Interviewer: The target is the minor tail protein of Anayavirus, possibly just one domain: MTPTAGRIVQFVPPNVSAADAEAEARPALITDVLSASTGLVSLCVFTTTGFAWPQEVAHADTPTPGCWNWPPRV

The starting minibinder is: SEEEFDEALLEFLYDFIKGQGDPEEAFKKLAESAPNPKVREIFSKAYERVKNEGLSPEEIKEVFKEAIKELANN

Backbone model:
């Protein structure tokens, strides 16, 4: 699926373990697509203390520290 | 459907913002903190509408959804 600005995705903080990645995933908004072919984007991440703006975030197929992923479907 | 899934994500994201406090303040924070000028412009307009137009809670949610869609169109 091609990333576009305005899409709601998940982001995992880079400082958590891979074992904790799924539990630590947070809702995020794609604010800019830097490379559609590689899935490199800028995000707004919604946190309990406000907003974070990670830049140049790579795509992963599953929740992965420091990456964004498409939200799982039922 | 894909459309229903995307709408559910938007509702979830908005509920997350409401859980943090006043949506007006959230829009202001988005406008003030975003590094991307397009994001700043979009949420500045959303903030001004919510501040000045006496909108119902449902109308405020629609302002948020319109802002996200506007981001996707550019």
């Amino acid at each position: 699926m091609t990333p576009t600005a305005g899409r709601i995705v998940q982001f995992v903080p880079p400082n958590v373990s891979a074992a904790d990645a799924e539990a630590e995933a947070r809702p995020a908004l794609i604010t800019d697509v830097l490379s559609a072919s590689t899935g490199l984007v800028s995000l707004c991440v919604f946190t309990t203390t406000g907003f974070a703006w990670p830049q140049e975030v790579a795509h992963a197929d599953t929740p992965t520290p420091g990456c964004w992923n498409w939200p799982p479907r039922v | 459907s894909e459309e229903e899934f995307d709408e559910a994500l938007l509702e979830f994201l908005y509920d997350f913002i409401k859980g943090q406090g006043d949506p007006e303040e959230a829009f202001k924070k988005l406008a003030e903190s975003a590094p991307n000028p397009k994001v700043r412009e979009i949420f500045s307009k959303a903030y001004e509408r919510v501040k000045n137009e006496g909108l119902s809670p449902e109308e405020i949610k629609e302002v948020f959804k319109e802002a996200i869609k506007e981001l996707a169109n550019n």

Nothing here is measured; all structures and effects on binding are computed predictions.

The binder's Leu13 sits against target Ile8, Pro27 and Phe46. Does Leu13Ala make the binder stickier?

Designer: No, it is predicted to be far less sticky, with no reliable placement on the target. Alanine probably leaves a hydrophobic gap that this design cannot make up for. The starting design remains our baseline.

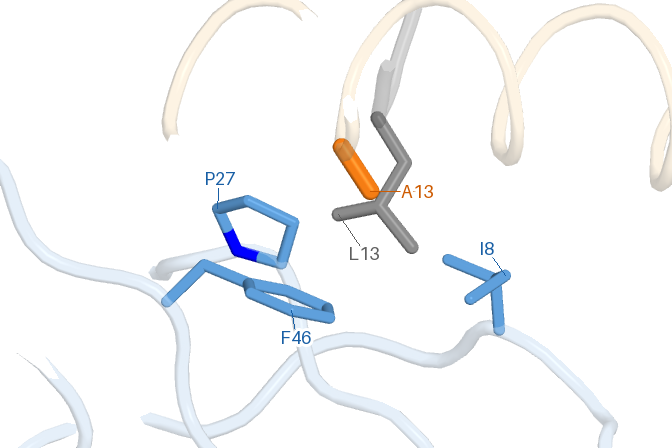
Leu13Ala, with the old side chain gray, the new one orange, and target Ile8, Pro27 and Phe46 blue. These views use one predicted model apiece and draw its polar contacts as dashes; only those that persist from model to model count as bonds in the text.

Interviewer: In Phe5Met/Leu10Val/Ile17Tyr/Asn36Arg, the original residues meet target Arg73, Ile8, Phe46 and the Thr31 backbone, respectively. Is this mutant worse at binding?

Designer: Yes, it is predicted to be far worse. No convincing complex emerges, and the four substitutions cannot be judged separately.

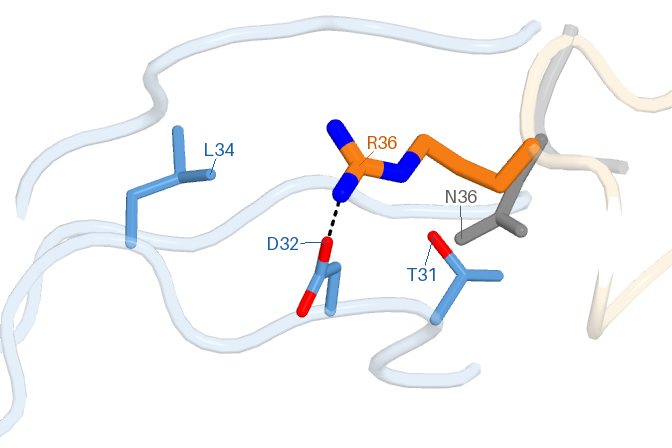
Asn36Arg beside target Thr31, Asp32 and Leu34.

Interviewer: Binder Asp6 forms a salt bridge with target Arg7, and Val39 touches target Thr31 and Trp53. Would Asp6Phe/Val39Pro hold on more firmly?

Designer: No, the predicted hold is far weaker, and the binder's position is uncertain. Phenylalanine cannot keep the salt bridge, and proline may disturb the third helix.

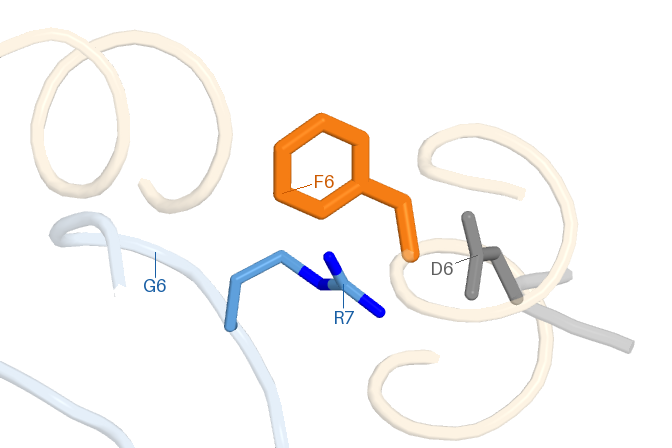
Asp6Phe, overlaid on the earlier pose, near target Gly6 and Arg7.

Interviewer: Does Asp6Gln, which removes the charge facing target Arg7, make the association less stable?

Designer: No, the modelled association becomes more stable. Glutamine hydrogen-bonds to Arg7 and lies against it, apparently a good exchange for the salt bridge, while binder Phe5 gains target Pro71. This becomes the baseline.

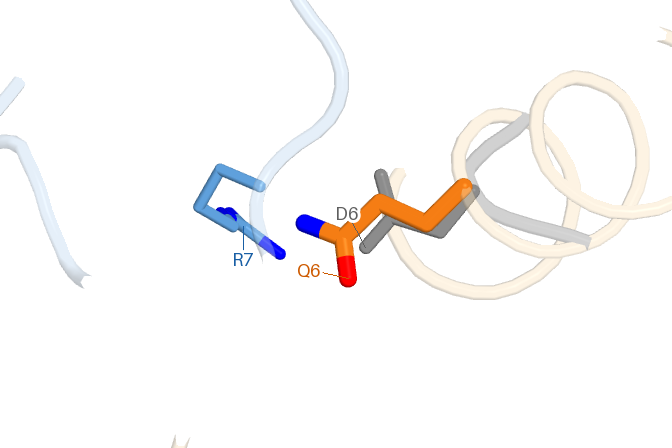
Asp6Gln beside target Arg7.

Interviewer: Binder Ile17 rests on target Phe46. Gain, loss or no change from Ile17Ala?

Designer: A large predicted loss, with no dependable binding arrangement. A methyl group is probably too small to cover that aromatic ring.

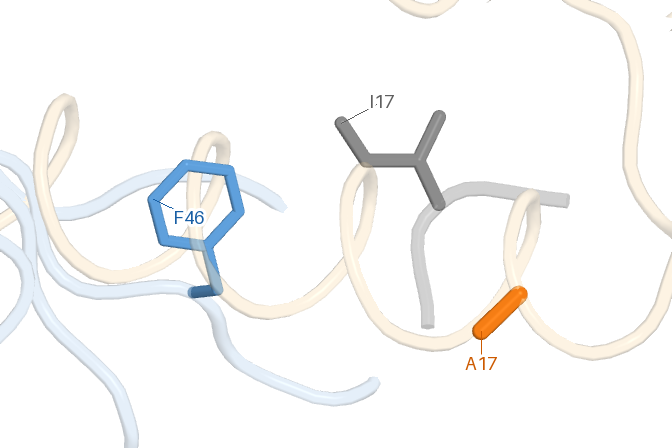
Ile17Ala, overlaid on the earlier pose, near target Phe46.

Interviewer: Binder Phe16 touches target Phe46 and Thr47, and Ile68 touches target Gly6 and Leu29. Does Phe16Tyr/Ile68Leu make it stickier?

Designer: No, less sticky in the prediction. Tyr16 adds hydrogen bonds to the target backbone from Phe46 to Thr48, and Leu68 trades target Gly6 for Ile8. However, binder Leu10 loses target Ile8, and Asn36 loses its bond to target Thr31, which may outweigh the additions.

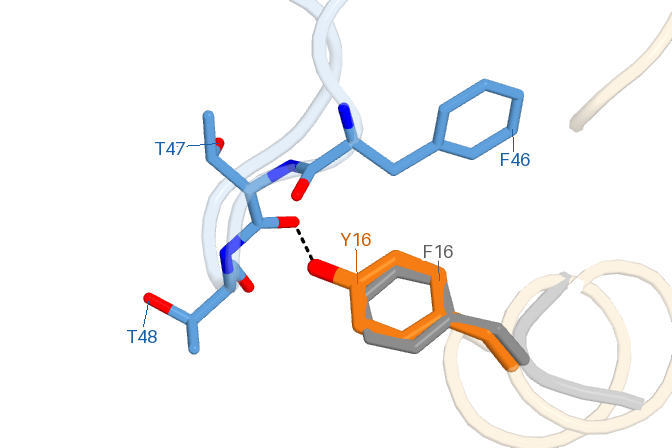
Phe16Tyr beside target Phe46, Thr47 and Thr48.

Interviewer: Next is Phe5Tyr/Leu9Ala/Leu13Val/Ala72Lys. Phe5 meets target Pro71 and Arg73, both leucines meet target Ile8, and Ala72 grazes target Ala5 and Gly6. Is this worse than the baseline?

Designer: Yes, predicted binding is far worse. Tyr5 loses Arg73, Lys72 touches Gly6, and binder Gln6 shifts its hydrogen bond from target Arg7 to the Ile8 backbone. Ala9 and Val13 keep their partners but may fill the space less well.

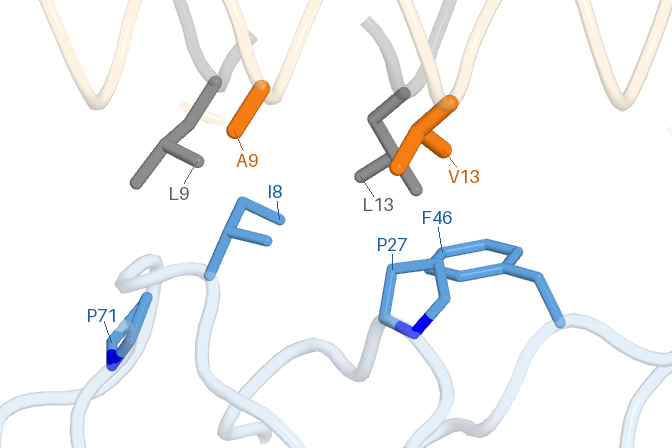
Leu13Val and Leu9Ala among target Ile8, Pro27, Phe46 and Pro71.

Interviewer: The binder's Ser1 backbone hydrogen-bonds to target Arg73, Ile17 covers target Phe46, and Ala26 and Ala72 skim target Phe51 and Gly6. Would Ser1Glu/Ile17Leu/Ala26Pro/Ala72Leu grip more firmly?

Designer: No, it is expected to grip far less firmly, and it finds no clear docking position. Proline inside the second helix is a plausible cause, though it is not tried alone.

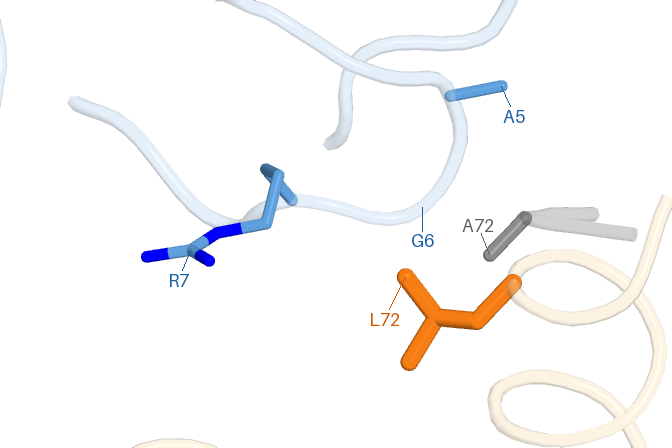
Ala72Leu beside target Ala5, Gly6 and Arg7.

Interviewer: Binder Ala8 has no lasting target contact, while Leu10, Phe16 and Gln20 touch target Ile8, Phe46 and Thr48, respectively. Does Ala8Arg/Leu10Ala/Phe16Tyr/Gln20Met destabilize the association?

Designer: No, it is predicted to become more stable. Met20 lies on target Gly50 and Phe51, Tyr16 adds target Pro27, and binder Ile17 and Phe64 gain target Phe51 and Phe46, respectively. Arg8 and Ala10 make little contact. Better coverage of the aromatic patch may explain the gain, and all four substitutions enter the baseline.

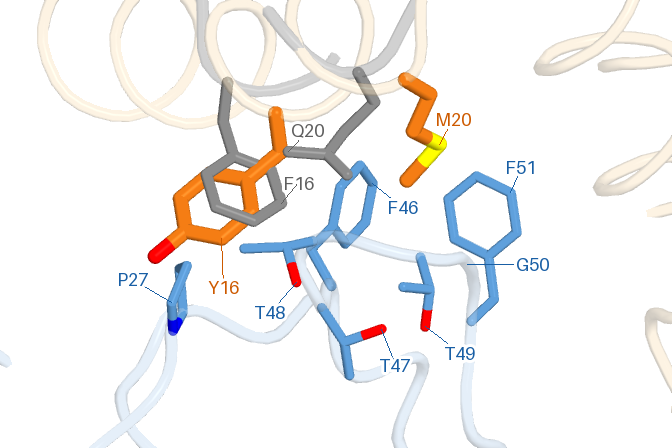
Phe16Tyr and Gln20Met with target Pro27 and the stretch from Phe46 to Phe51.

Interviewer: Binder Leu13 still touches target Ile8, Pro27 and Phe46, and Ser33 hydrogen-bonds to target Trp53. Gain, loss or no change from Leu13Ala/Ser33Asp?

Designer: A predicted gain, so both carry forward. The contacts don't explain it: Ala13 keeps only Phe46 and Asp33 hardly reaches Trp53, while binder Ala26 gains target Phe51 and Val39 loses Trp53. Leu13Ala alone is very costly in the starting design, so its effect seems to depend on the surrounding substitutions.

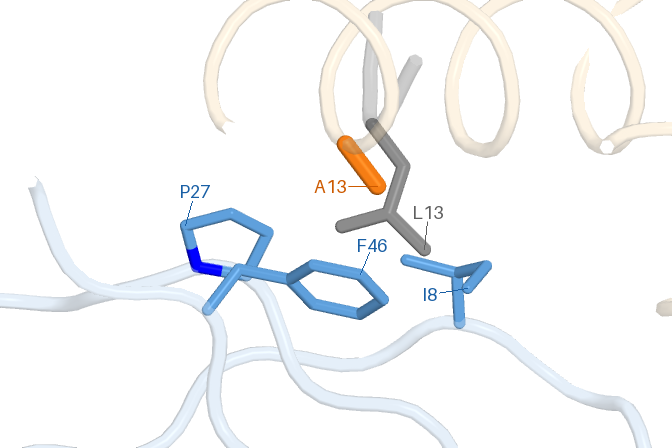
Leu13Ala beside target Ile8, Pro27 and Phe46.

Interviewer: Binder Lys29 leans on target Phe51. Does Lys29Gln make it stickier?

Designer: No, it is predicted to be about equally sticky. Glutamine touches the same ring, suggesting the charge matters little. The baseline keeps lysine.

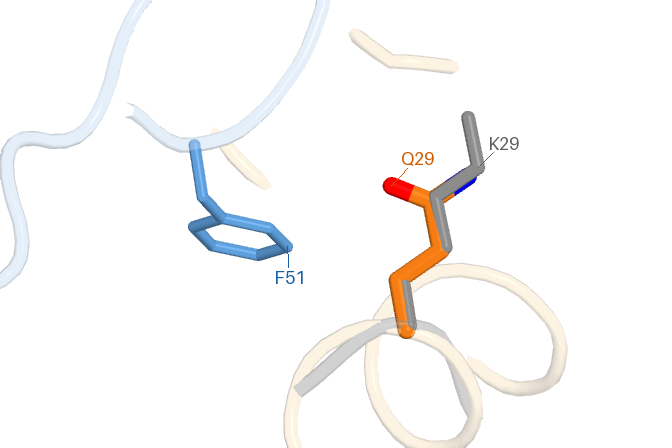
Lys29Gln beside target Phe51.

Interviewer: In Leu9Ile/Ile17Phe/Leu30Ile/Ala34Tyr, Leu9 starts against target Ile8 and Pro71, and the others between them cover target Phe46, Phe51 and Trp53. Is this mutant worse at binding?

Designer: Yes, far worse by prediction, with no trustworthy bound structure. The added rings may crowd the target's aromatic residues, or the isoleucines may fit poorly.

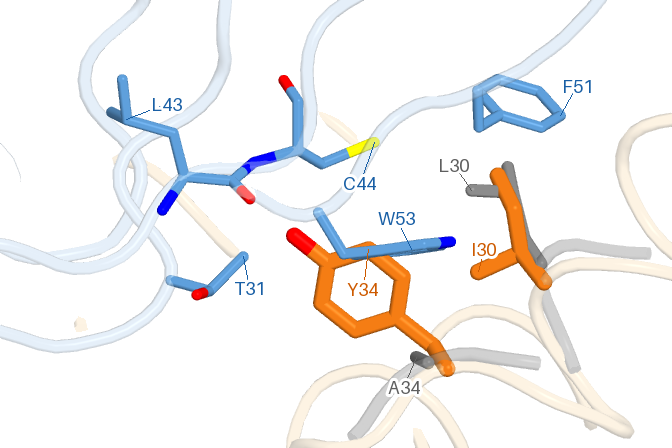
Ala34Tyr and Leu30Ile, overlaid on the earlier pose, near target Thr31, Phe51 and Trp53.

Interviewer: Binder Met20 lies across target Gly50 and Phe51. Would Met20Gly give a firmer hold?

Designer: No, the computed hold is far weaker. Glycine merely brushes target Thr48. Losing methionine's hydrophobic contact probably matters, and glycine may also loosen the helix.

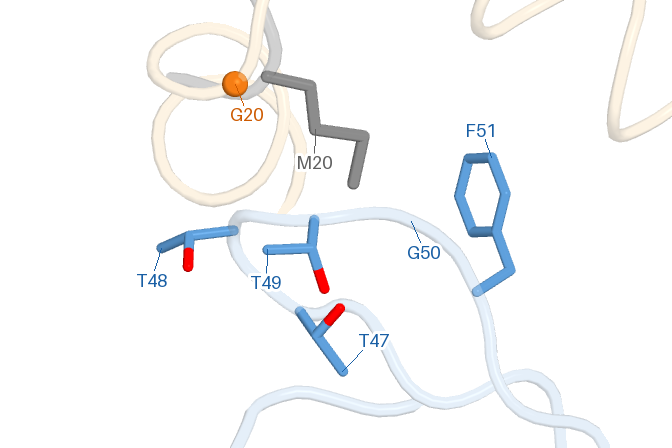
Met20Gly beside target Thr47 through Phe51.

Interviewer: Binder Ile68 now touches target Leu29. Does Ile68Leu alone make the association less stable?

Designer: No, predicted stability is about the same. Leucine keeps Leu29, and both it and binder Ala13 pick up target Ile8. Either isomer seems to fit this baseline, which keeps isoleucine.

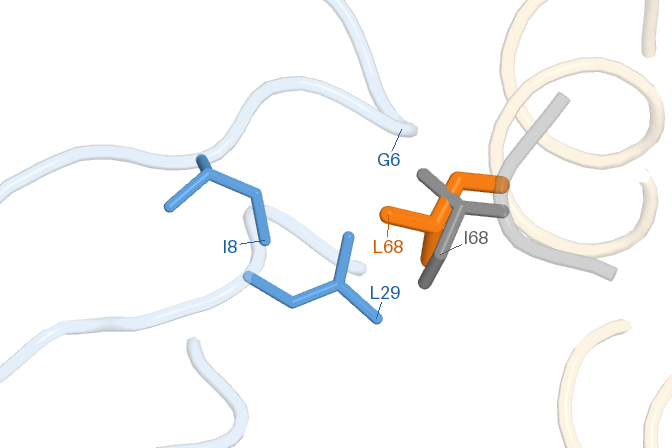
Ile68Leu beside target Gly6, Ile8 and Leu29.

Interviewer: Binder Ala13 touches target Phe46. Gain, loss or no change from Ala13Met?

Designer: A predicted loss. Methionine also reaches target Ile8, Pro27, Ala28 and Leu29, but binder Ile17 loses target Phe51. The longer side chain may make its contacts at the expense of neighbouring packing.

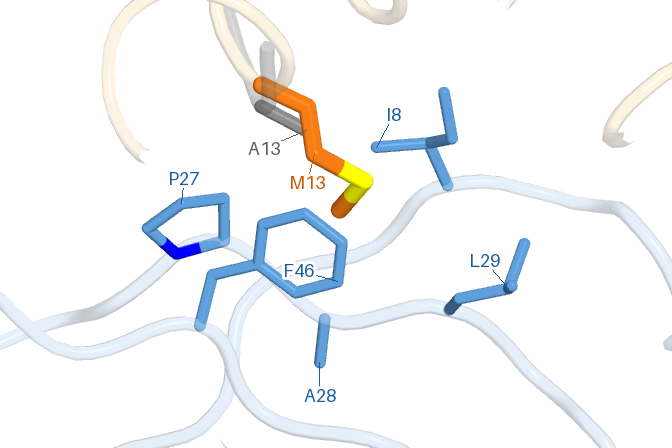
Ala13Met among target Ile8, Pro27, Ala28, Leu29 and Phe46.

Interviewer: Binder Phe5 spans target Pro71, Pro72 and Arg73, and Ile68 meets target Leu29. Does Phe5Ile/Ile68Tyr make it stickier?

Designer: No, it is predicted to be far less sticky. Ile5 keeps only Arg73, and Tyr68 leaves Leu29 for target Ile8. Flat rings pack well against prolines, so losing phenylalanine may hurt, but tyrosine's bulk could too.

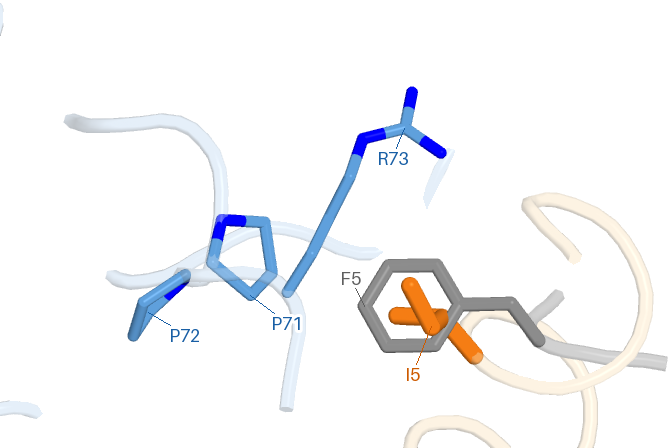
Phe5Ile beside target Pro71, Pro72 and Arg73.

Interviewer: Which design comes out best overall?

Designer: The one carrying Asp6Gln/Ala8Arg/Leu10Ala/Leu13Ala/Phe16Tyr/Gln20Met/Ser33Asp, predicted to bind far better than the start: SEEEFQERLAEFAYDYIKGMGDPEEAFKKLAEDAPNPKVREIFSKAYERVKNEGLSPEEIKEVFKEAIKELANN

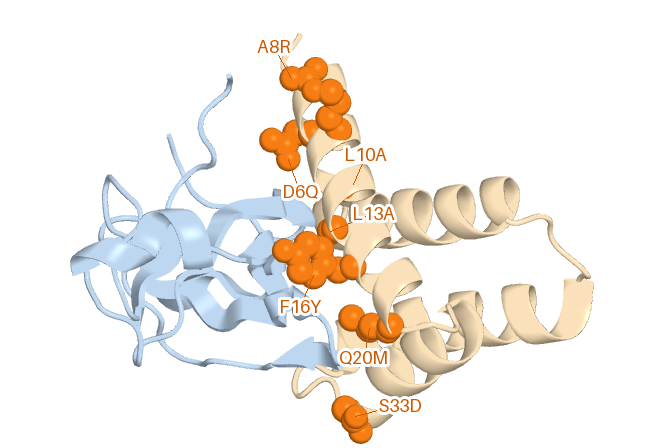
The final complex, with the target pale blue, the binder pale orange, and side chains that differ from the start as orange spheres.

Interviewer: What does this target want from a binder?

Designer: The predictions favor closely fitted hydrophobic coverage of target Phe46 and Phe51, largely from the binder's first helix. Ile17 and Met20 have the clearest support, alongside an aromatic residue at 16. Further along that helix, they favor glutamine at 6 for target Arg7 and, less certainly, phenylalanine at 5 for the target's prolines and leucine at 9 for its Ile8. Binder Leu30, Ala34 and Pro35 cover target Trp53. Position 29 accepts lysine or glutamine, and 68 accepts isoleucine or leucine against target Leu29.

Position 13 depends on context: leucine beats alanine at the start, while alanine beats methionine in the final design. The predictions argue against stripping the side chains at 17 or 20. With weaker evidence, from combined substitutions only, they also discourage prolines in the helices and large rings at 17, 34 or 68.